# A helical minibinder against the chloroplast ATP synthase epsilon chain

The starting design is an 87-residue, three-helix minibinder that lies across the strands and loops of the chloroplastic ATP synthase epsilon chain from Prototheca. All structures here are computed, and every binding outcome is a prediction drawn from a modelled interface, not a measurement.

Target sequence: MIIMTIIIKILTLSGFFYQNKAKKIILPTTTGYISILENYTSFMTALDIGILSIFSEEEIYSYIIFGGFAIIKQNNVNILTNIVEVSNKLDISQYNLEFQKAKSILESAETEKQRINAIFQYKLAKARYESIQK

Starting binder sequence: SRNQRQLLKNFIQYAKFQERLKNSKHPKAPAVLKALEAALKEFMDEVEYYQSPEAGLSEEERKQKIREALEKFIRKMDELEEGFDNS

Co-folded model of the target and the binder:
């Protein structure tokens, strides 16, 4: 059967490899989340810390990624990221605590260096917490 | 970690420079943008190859080749940005 689908490949710098077919992919770009469907225009973008969502025919896979790059071309989505993390629902209370702490630290940051560090930790903690709310 | 933050800074550097080039009226901006995107494509192609069975690399060789490819990409991006800023 010829299905107009997206082929997604995910690589990490440490050797993780994932490939699958998808109907839709949601990317955490530096300017926001975007949805990639079949026949999306070709482009290249950097990725932020966030949730990479892959809508296969039967399941939705969610991965926390720690930034990266994506190249979209001819129904192929090639992602290079540093770390891929899968959330564990047993950690929900810890993720919530870490998210609230990171939010508080960001709100109280006084210097540019403190703010930069706090934003990184906030984005990561937020992604972990949100990944288990689905 | 500190290494994860440094890599994220490099990803953000690419995004900010790409946006600057897309929005620039400088006559060299389109050529620089093409070179930047070509450098990223080359880097991602290299990583995919080095991690493939066809490369025939050991785990240590693969890590070293990927590190070298990353350093090369960062150097190309820095050179393009410096050259654009000086033009």
């Amino acid at each position: 059967m010829i299905i107009m689908t997206i082929i997604i490949k995910i690589l990490t710098l440490s050797g993780f490899f994932y490939q699958n077919k998808a109907k839709k992919i949601i990317l955490p770009t530096t300017t926001g989340y975007i949805s990639i469907l079949e026949n999306y225009t070709s482009f290249m973008t950097a990725l932020d810390i966030g949730i990479l969502s892959i809508f296969s025919e039967e399941e939705i896979y969610s991965y926390i990624i720690f930034g990266g790059f994506a190249i979209i071309k001819q129904n192929n989505v090639n992602i290079l990221t540093n770390i891929v993390e899968v959330s564990n629902k047993l950690d929900i209370s810890q993720y919530n605590l870490e998210f609230q702490k990171a939010k508080s630290i960001l709100e109280s940051a006084e210097t540019e260096k403190q703010r930069i560090n706090a934003i990184f930790q906030y984005k990561l903690a937020k992604a972990r917490y949100e990944s288990i709310q689905k | 970690s500190r290494n994860q933050r440094q890599l994220l800074k490099n990803f953000i550097q690419y995004a900010k420079f790409q946006e600057r080039l897309k929005n620039s009226k400088h006559p060299k901006a389109p050529a620089v943008l093409k070179a930047l995107e070509a450098a990223l494509k080359e880097f991602m192609d290299e990583v995919e190859y080095y991690q493939s069975p066809e490369a025939g690399l050991s785990e240590e060789e693969r890590k070293q080749k990927i590190r070298e490819a990353l350093e090369k990409f960062i150097r190309k991006m820095d050179e393009l940005e410096e050259g654009f800023d000086n033009s």

Helix 1 of the binder runs from target Ile83 and Phe120, past Phe69, to Met44. Helix 2 crosses target Ile71 and Leu80 toward Lys9 and Thr12, while helix 3 touches target Leu13 and Phe69. Each design is made from, and compared with, the best so far, called the working design. Mutations always refer to the binder.

## The rim of the interface

Predicted binding with Gln4Phe worsens sharply. Gln4 rests against target Ile83, but the variant has no reliable docked structure. A rigid ring may fit poorly at this end of helix 1.

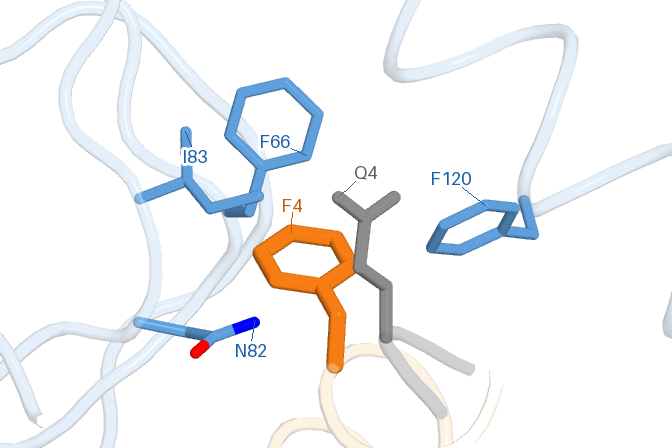
Gln4Phe overlaid on the earlier pose near target Ile83 and Phe120, with the old side chain gray, the new one orange and target residues blue. Dashes in these pictures mark polar contacts in a single prediction; the discussion ignores those that don't recur across predictions.

Gln51Asn is expected to leave the binder sticking about as tightly as before. The shorter amide keeps its contact with target Gly15 but loses the hydrogen bond to the Thr12 backbone, which suggests that this bond contributes little. The working design is unchanged.

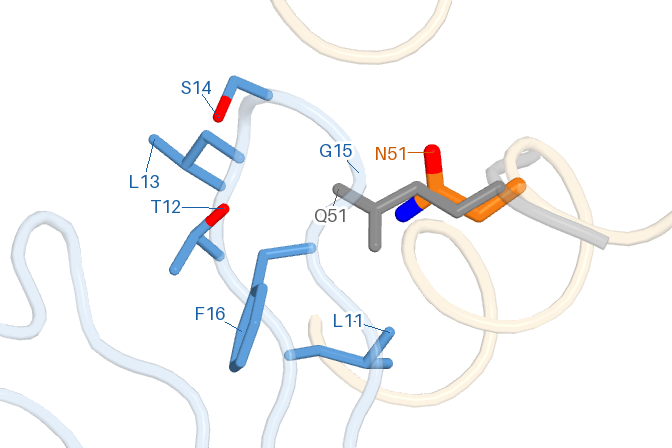
Gln51Asn beside target Thr12 and Gly15.

The modelled grip of the Glu37Phe variant loosens. The ring adds target Ile71 to the existing contact with target Met44, yet binder Ala15 leaves target Thr30 and binder Val47 leaves target Leu80. The local gain may come at the expense of fit elsewhere.

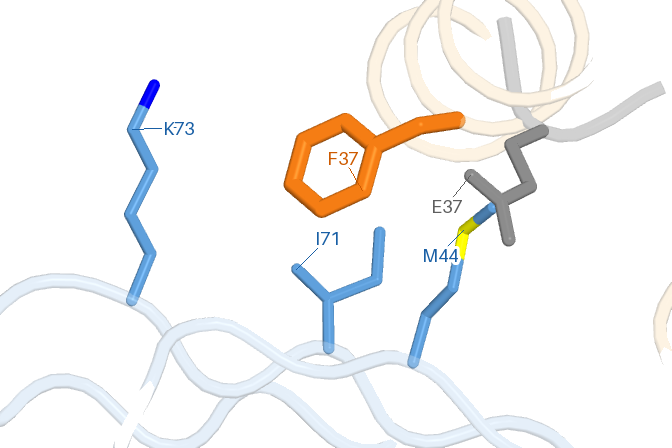
Glu37Phe with target Met44, Ile71 and Lys73.

## The strand face and its borders

In the calculations, Gln18Lys+Phe43Ala+Phe73Leu appears to compromise binding severely. No convincing complex forms. The original residues supply, respectively, a hydrogen bond to the target Met44 backbone and rings against target Leu80 and Phe69. Shrinking both rings could hollow out the interface, although the three effects cannot be separated.

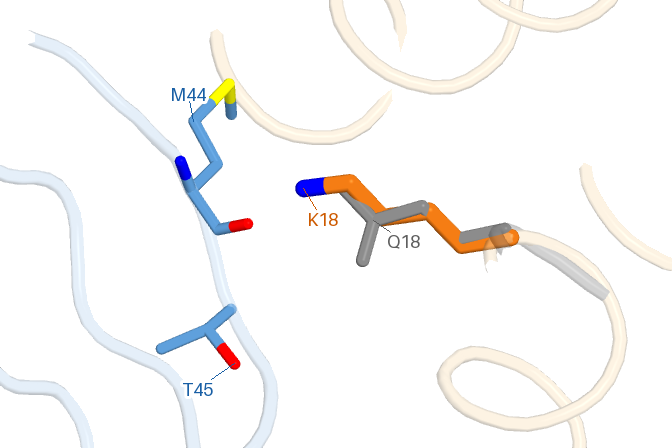
Gln18Lys overlaid on the earlier pose beside target Met44 and Thr45.

The Glu37Gln+Met44Gln+Glu48Leu variant is predicted to bind far worse, and its placement is uncertain. It removes two acids, including Glu48, which forms a salt bridge with target Lys9. It also puts an amide where binder Met44 nestles among target Phe69, Ile71, Asn78, Ile79 and Leu80. Any of these changes could be costly.

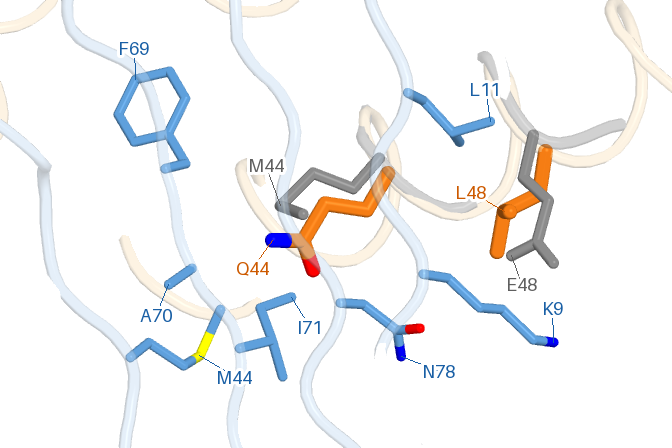
Met44Gln+Glu48Leu overlaid on the earlier pose near target Lys9, Leu11, Phe69 and Ile71.

The computed effect of Glu37Lys is strongly unfavorable, with no dependable binding mode. Glu37 merely lies against target Met44, so its contacts do not explain the size of the loss. Its negative charge may matter, since every replacement so far removes it.

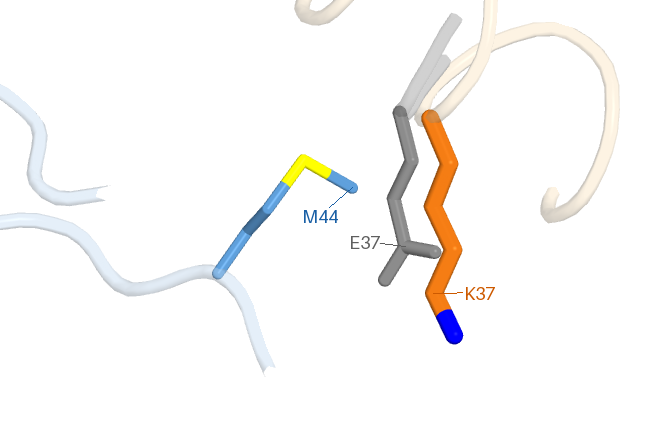
Glu37Lys beside target Met44.

Modelled binding with Met44Asn worsens greatly, and the binder finds no well-defined position. This single mutation suggests that a short polar amide cannot replace a long, flexible, nonpolar chain on the largely hydrophobic patch around target Ile71 and Leu80.

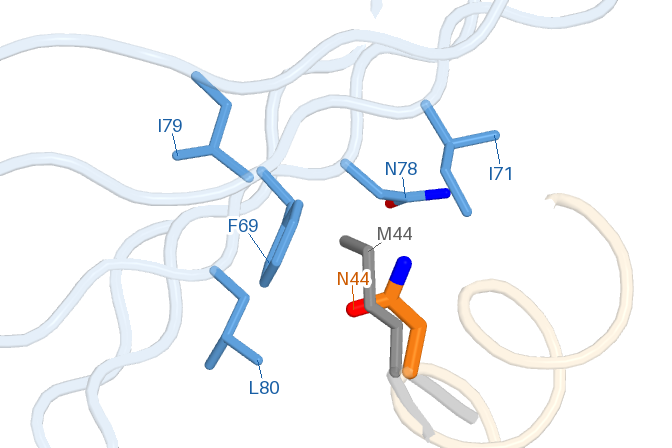
Met44Asn overlaid on the earlier pose among target Phe69, Ile71 and Leu80.

## The target helix and outer loops

Arg5Asn is predicted to make the binder stick less tightly. Arg5 only grazes target Asn117, whereas the asparagine lies against target Phe120. That exchange does not explain the decline, though asparagine's weaker preference for helices might contribute.

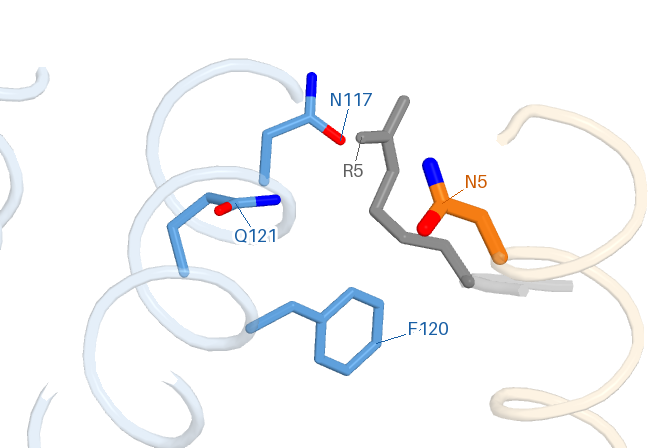
Arg5Asn facing target Asn117, Phe120 and Gln121.

The predicted grip of the Phe43Leu+Glu48Ile+Gln51Lys variant loosens drastically, leaving no trustworthy complex. The mutations remove the ring on target Leu80, the acid paired with target Lys9 and the amide bonded to target Thr12. Placing a lysine near Lys9 while deleting the acid could add repulsion.

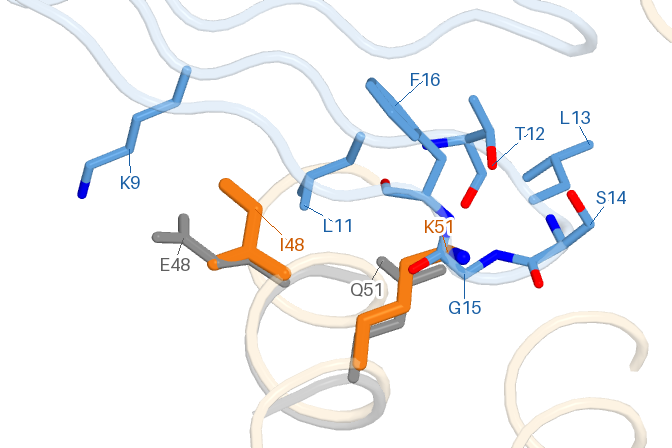
Gln51Lys+Glu48Ile overlaid on the earlier pose near target Lys9, Leu11 and Thr12.

In the model, Leu70Arg appears to compromise binding badly, and docking becomes unreliable. Leu70 has no persistent target contact, so the cause may be indirect: a charge here could disturb the packing of the binder's own helices.

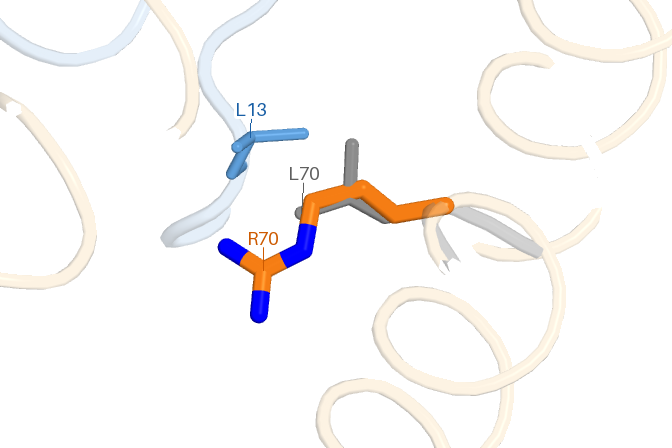
Leu70Arg overlaid on the earlier pose near target Leu13.

The Leu8Lys variant is expected to bind much worse and yields no credible pose. Leu8 sits against target Ile49 and Phe120, hydrophobic neighbors that probably accommodate a long, positively charged chain poorly.

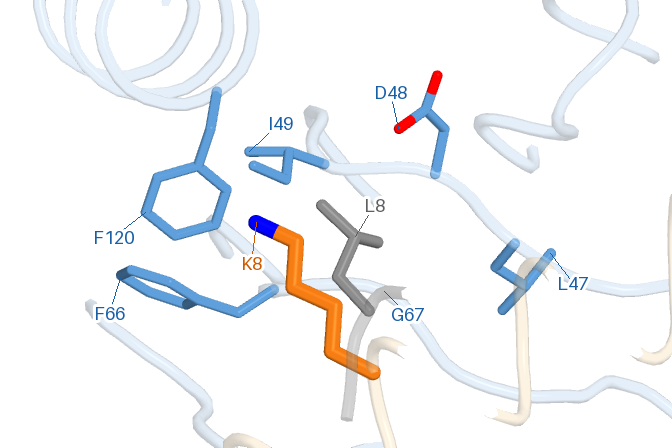
Leu8Lys overlaid on the earlier pose near target Asp48, Ile49 and Phe120.

## Around target Phe69

The predicted effect of Arg5Ser+Tyr14Ile+Phe73Tyr is highly unfavorable, and the complex cannot be placed with confidence. Both Tyr14 and Phe73 touch target Phe69; one loses its ring and the other gains a hydroxyl. Either may disturb this aromatic cluster, and the loss of Arg5 could also contribute.

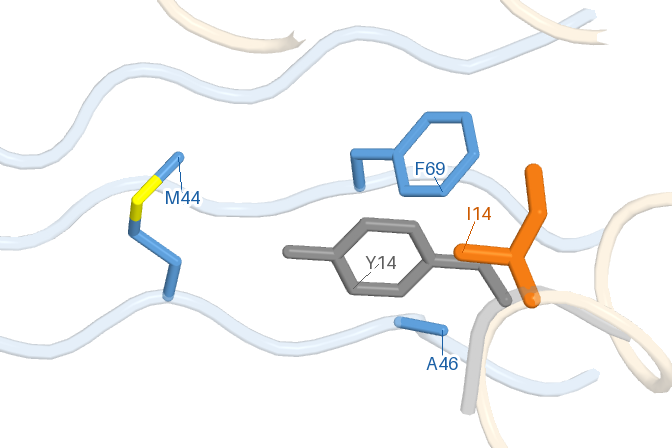
Tyr14Ile overlaid on the earlier pose near target Met44, Ala46 and Phe69.

Computed binding with Tyr14Phe improves. The ring still meets target Phe69, and only its hydroxyl is gone, plausibly sparing the cost of burying a polar group. This becomes the working design.

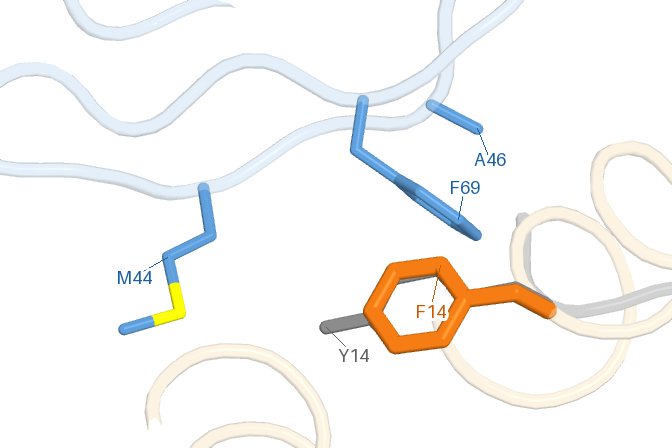
Tyr14Phe with target Met44, Ala46 and Phe69.

Phe11Arg is predicted to make the binder stick more tightly. Phe11 covers target Gly67, Gly68 and Phe69. Arginine retains Gly67 and Phe69 while adding a salt bridge to target Asp48 and a hydrogen bond to the target Leu47 backbone, so it appears to serve both the nonpolar surface and its polar edge. Binder Gln4 also gains a backbone hydrogen bond with target Asn82, though binder Leu8 leaves target Ile49. The mutation joins the working design.

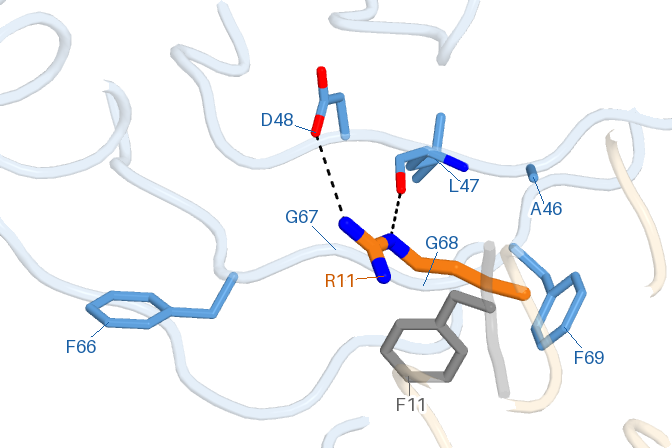
Phe11Arg with target Leu47, Asp48, Gly67 and Phe69.

## Along helices 1 and 2

The computed grip of the Arg2Lys+Leu8Arg+Gln51Lys variant loosens. Position 2 stays clear of the target, and Arg8 keeps target Phe120 but loses Asn82. Lys51 bonds to the backbone of target Thr12 and Ser14 in place of Thr12 and Leu13. Binder Phe14, Ala15 and Phe43 each lose a contact. The decline fits the earlier result with lysine at position 8, but cannot be assigned to one mutation.

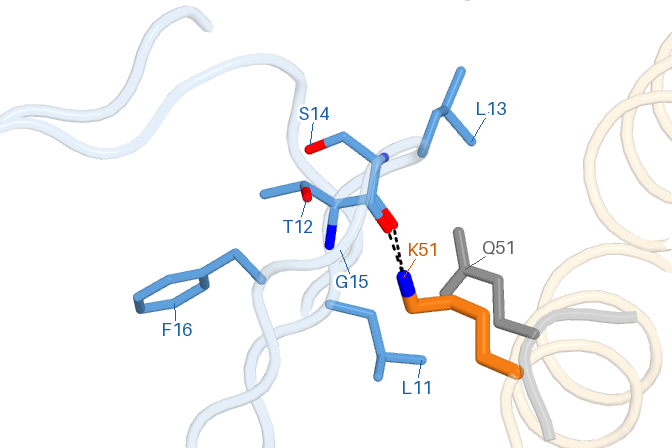
Gln51Lys beside target Leu11, Thr12 and Ser14.

According to the predictions, Gln18Tyr+Leu40Ile+Met44Phe appears to compromise binding heavily. Tyr18 trades the hydrogen bond to target Met44 for packing against Ala46 and Phe69, and Ile40 loses target Ile71. Phe44 keeps the methionine's partners, but the whole binder shifts, and its Gln4 and Leu7 lose contacts. The added bulk may prevent the helices from seating together.

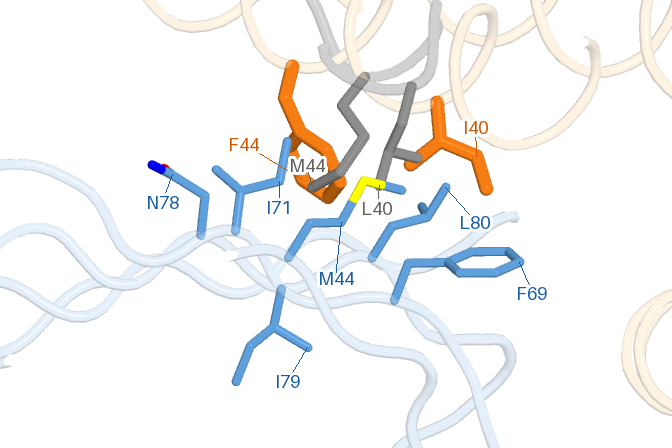
Met44Phe+Leu40Ile against target Met44, Phe69, Ile71 and Leu80.

The Gln4Pro+Leu8His+Arg11Tyr variant is predicted to bind better. Pro4, near the helix start where proline is more easily tolerated, gives up target Asn82 but touches Ile83 and Phe120. His8 keeps target Phe120, regains Ile49 and hydrogen-bonds to Asp48. Tyr11 gives up the arginine's polar contacts, covers target Gly67, Gly68 and Phe69, and hydrogen-bonds to Asn82. The residues seem to exchange duties, keeping both Asp48 and Asn82 engaged. None can be credited alone, and all three enter the working design.

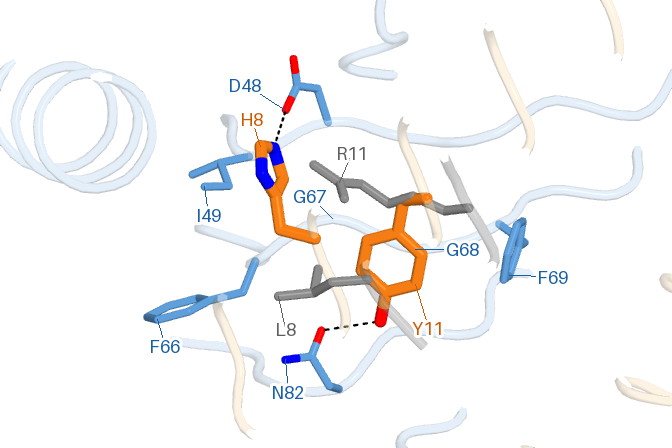
Arg11Tyr+Leu8His with target Asp48, Ile49, Phe69 and Asn82.

The modelled effect of Pro4Val+Tyr11Asn+Leu40Val is markedly unfavorable. Val4 adds contacts with target Phe66 and Asn82, and Val40 keeps its partners. Asn11 bonds to the target Gly68 backbone but loses Gly67 and Asn82, while binder His8 loses its bond to target Asp48. A short side chain at position 11 may leave too much surface uncovered, though the other mutations could share the cost.

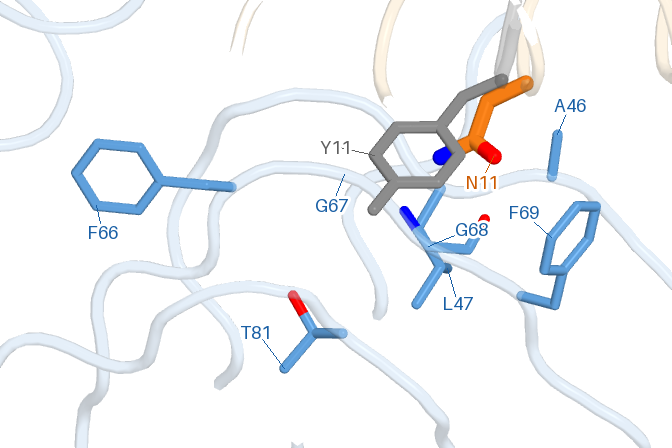
Tyr11Asn beside target Gly67, Gly68 and Phe69.

## The complete interface

The best design carries Gln4Pro+Leu8His+Phe11Tyr+Tyr14Phe relative to the start, all in helix 1. It has a confidently modelled interface and is predicted to bind far better than the starting design.

Final binder sequence: SRNPRQLHKNYIQFAKFQERLKNSKHPKAPAVLKALEAALKEFMDEVEYYQSPEAGLSEEERKQKIREALEKFIRKMDELEEGFDNS

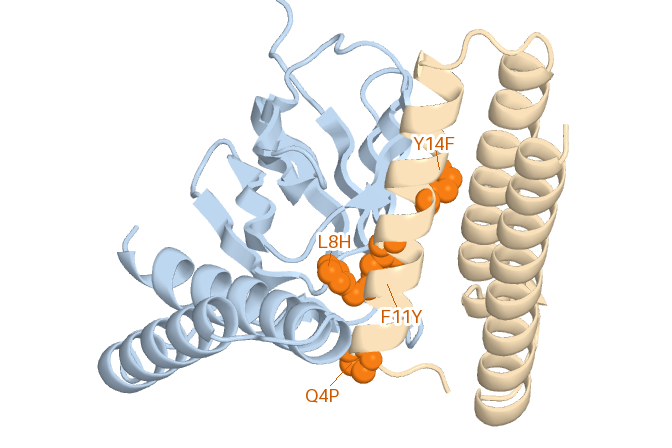
The final complex, with the target pale blue, the binder pale orange and side chains that differ from the start as orange spheres.

The predictions favor a nonpolar center bordered by well-placed polar groups. Around target Phe69, they favor phenylalanine at binder position 14 and a large side chain at 11 that both covers the surface and reaches a polar partner, as arginine and tyrosine do. Tyr11 is favored in company with His8, which links target Asp48 to the hydrophobic Ile49 and Phe120, and with a compact Pro4.

On helix 2, the predictions favor keeping the flexible binder Met44 on target Ile71 and Leu80, along with Glu37. Binder Gln18, Leu40, Phe43, Glu48 and Phe73 also seem worth retaining, although they are changed only in combinations. Position 51 accepts either amide. The substitutions to avoid are a bulky ring at 4, asparagine at 5 or 44, phenylalanine at 37, and a positive charge at 8, 37 or 70.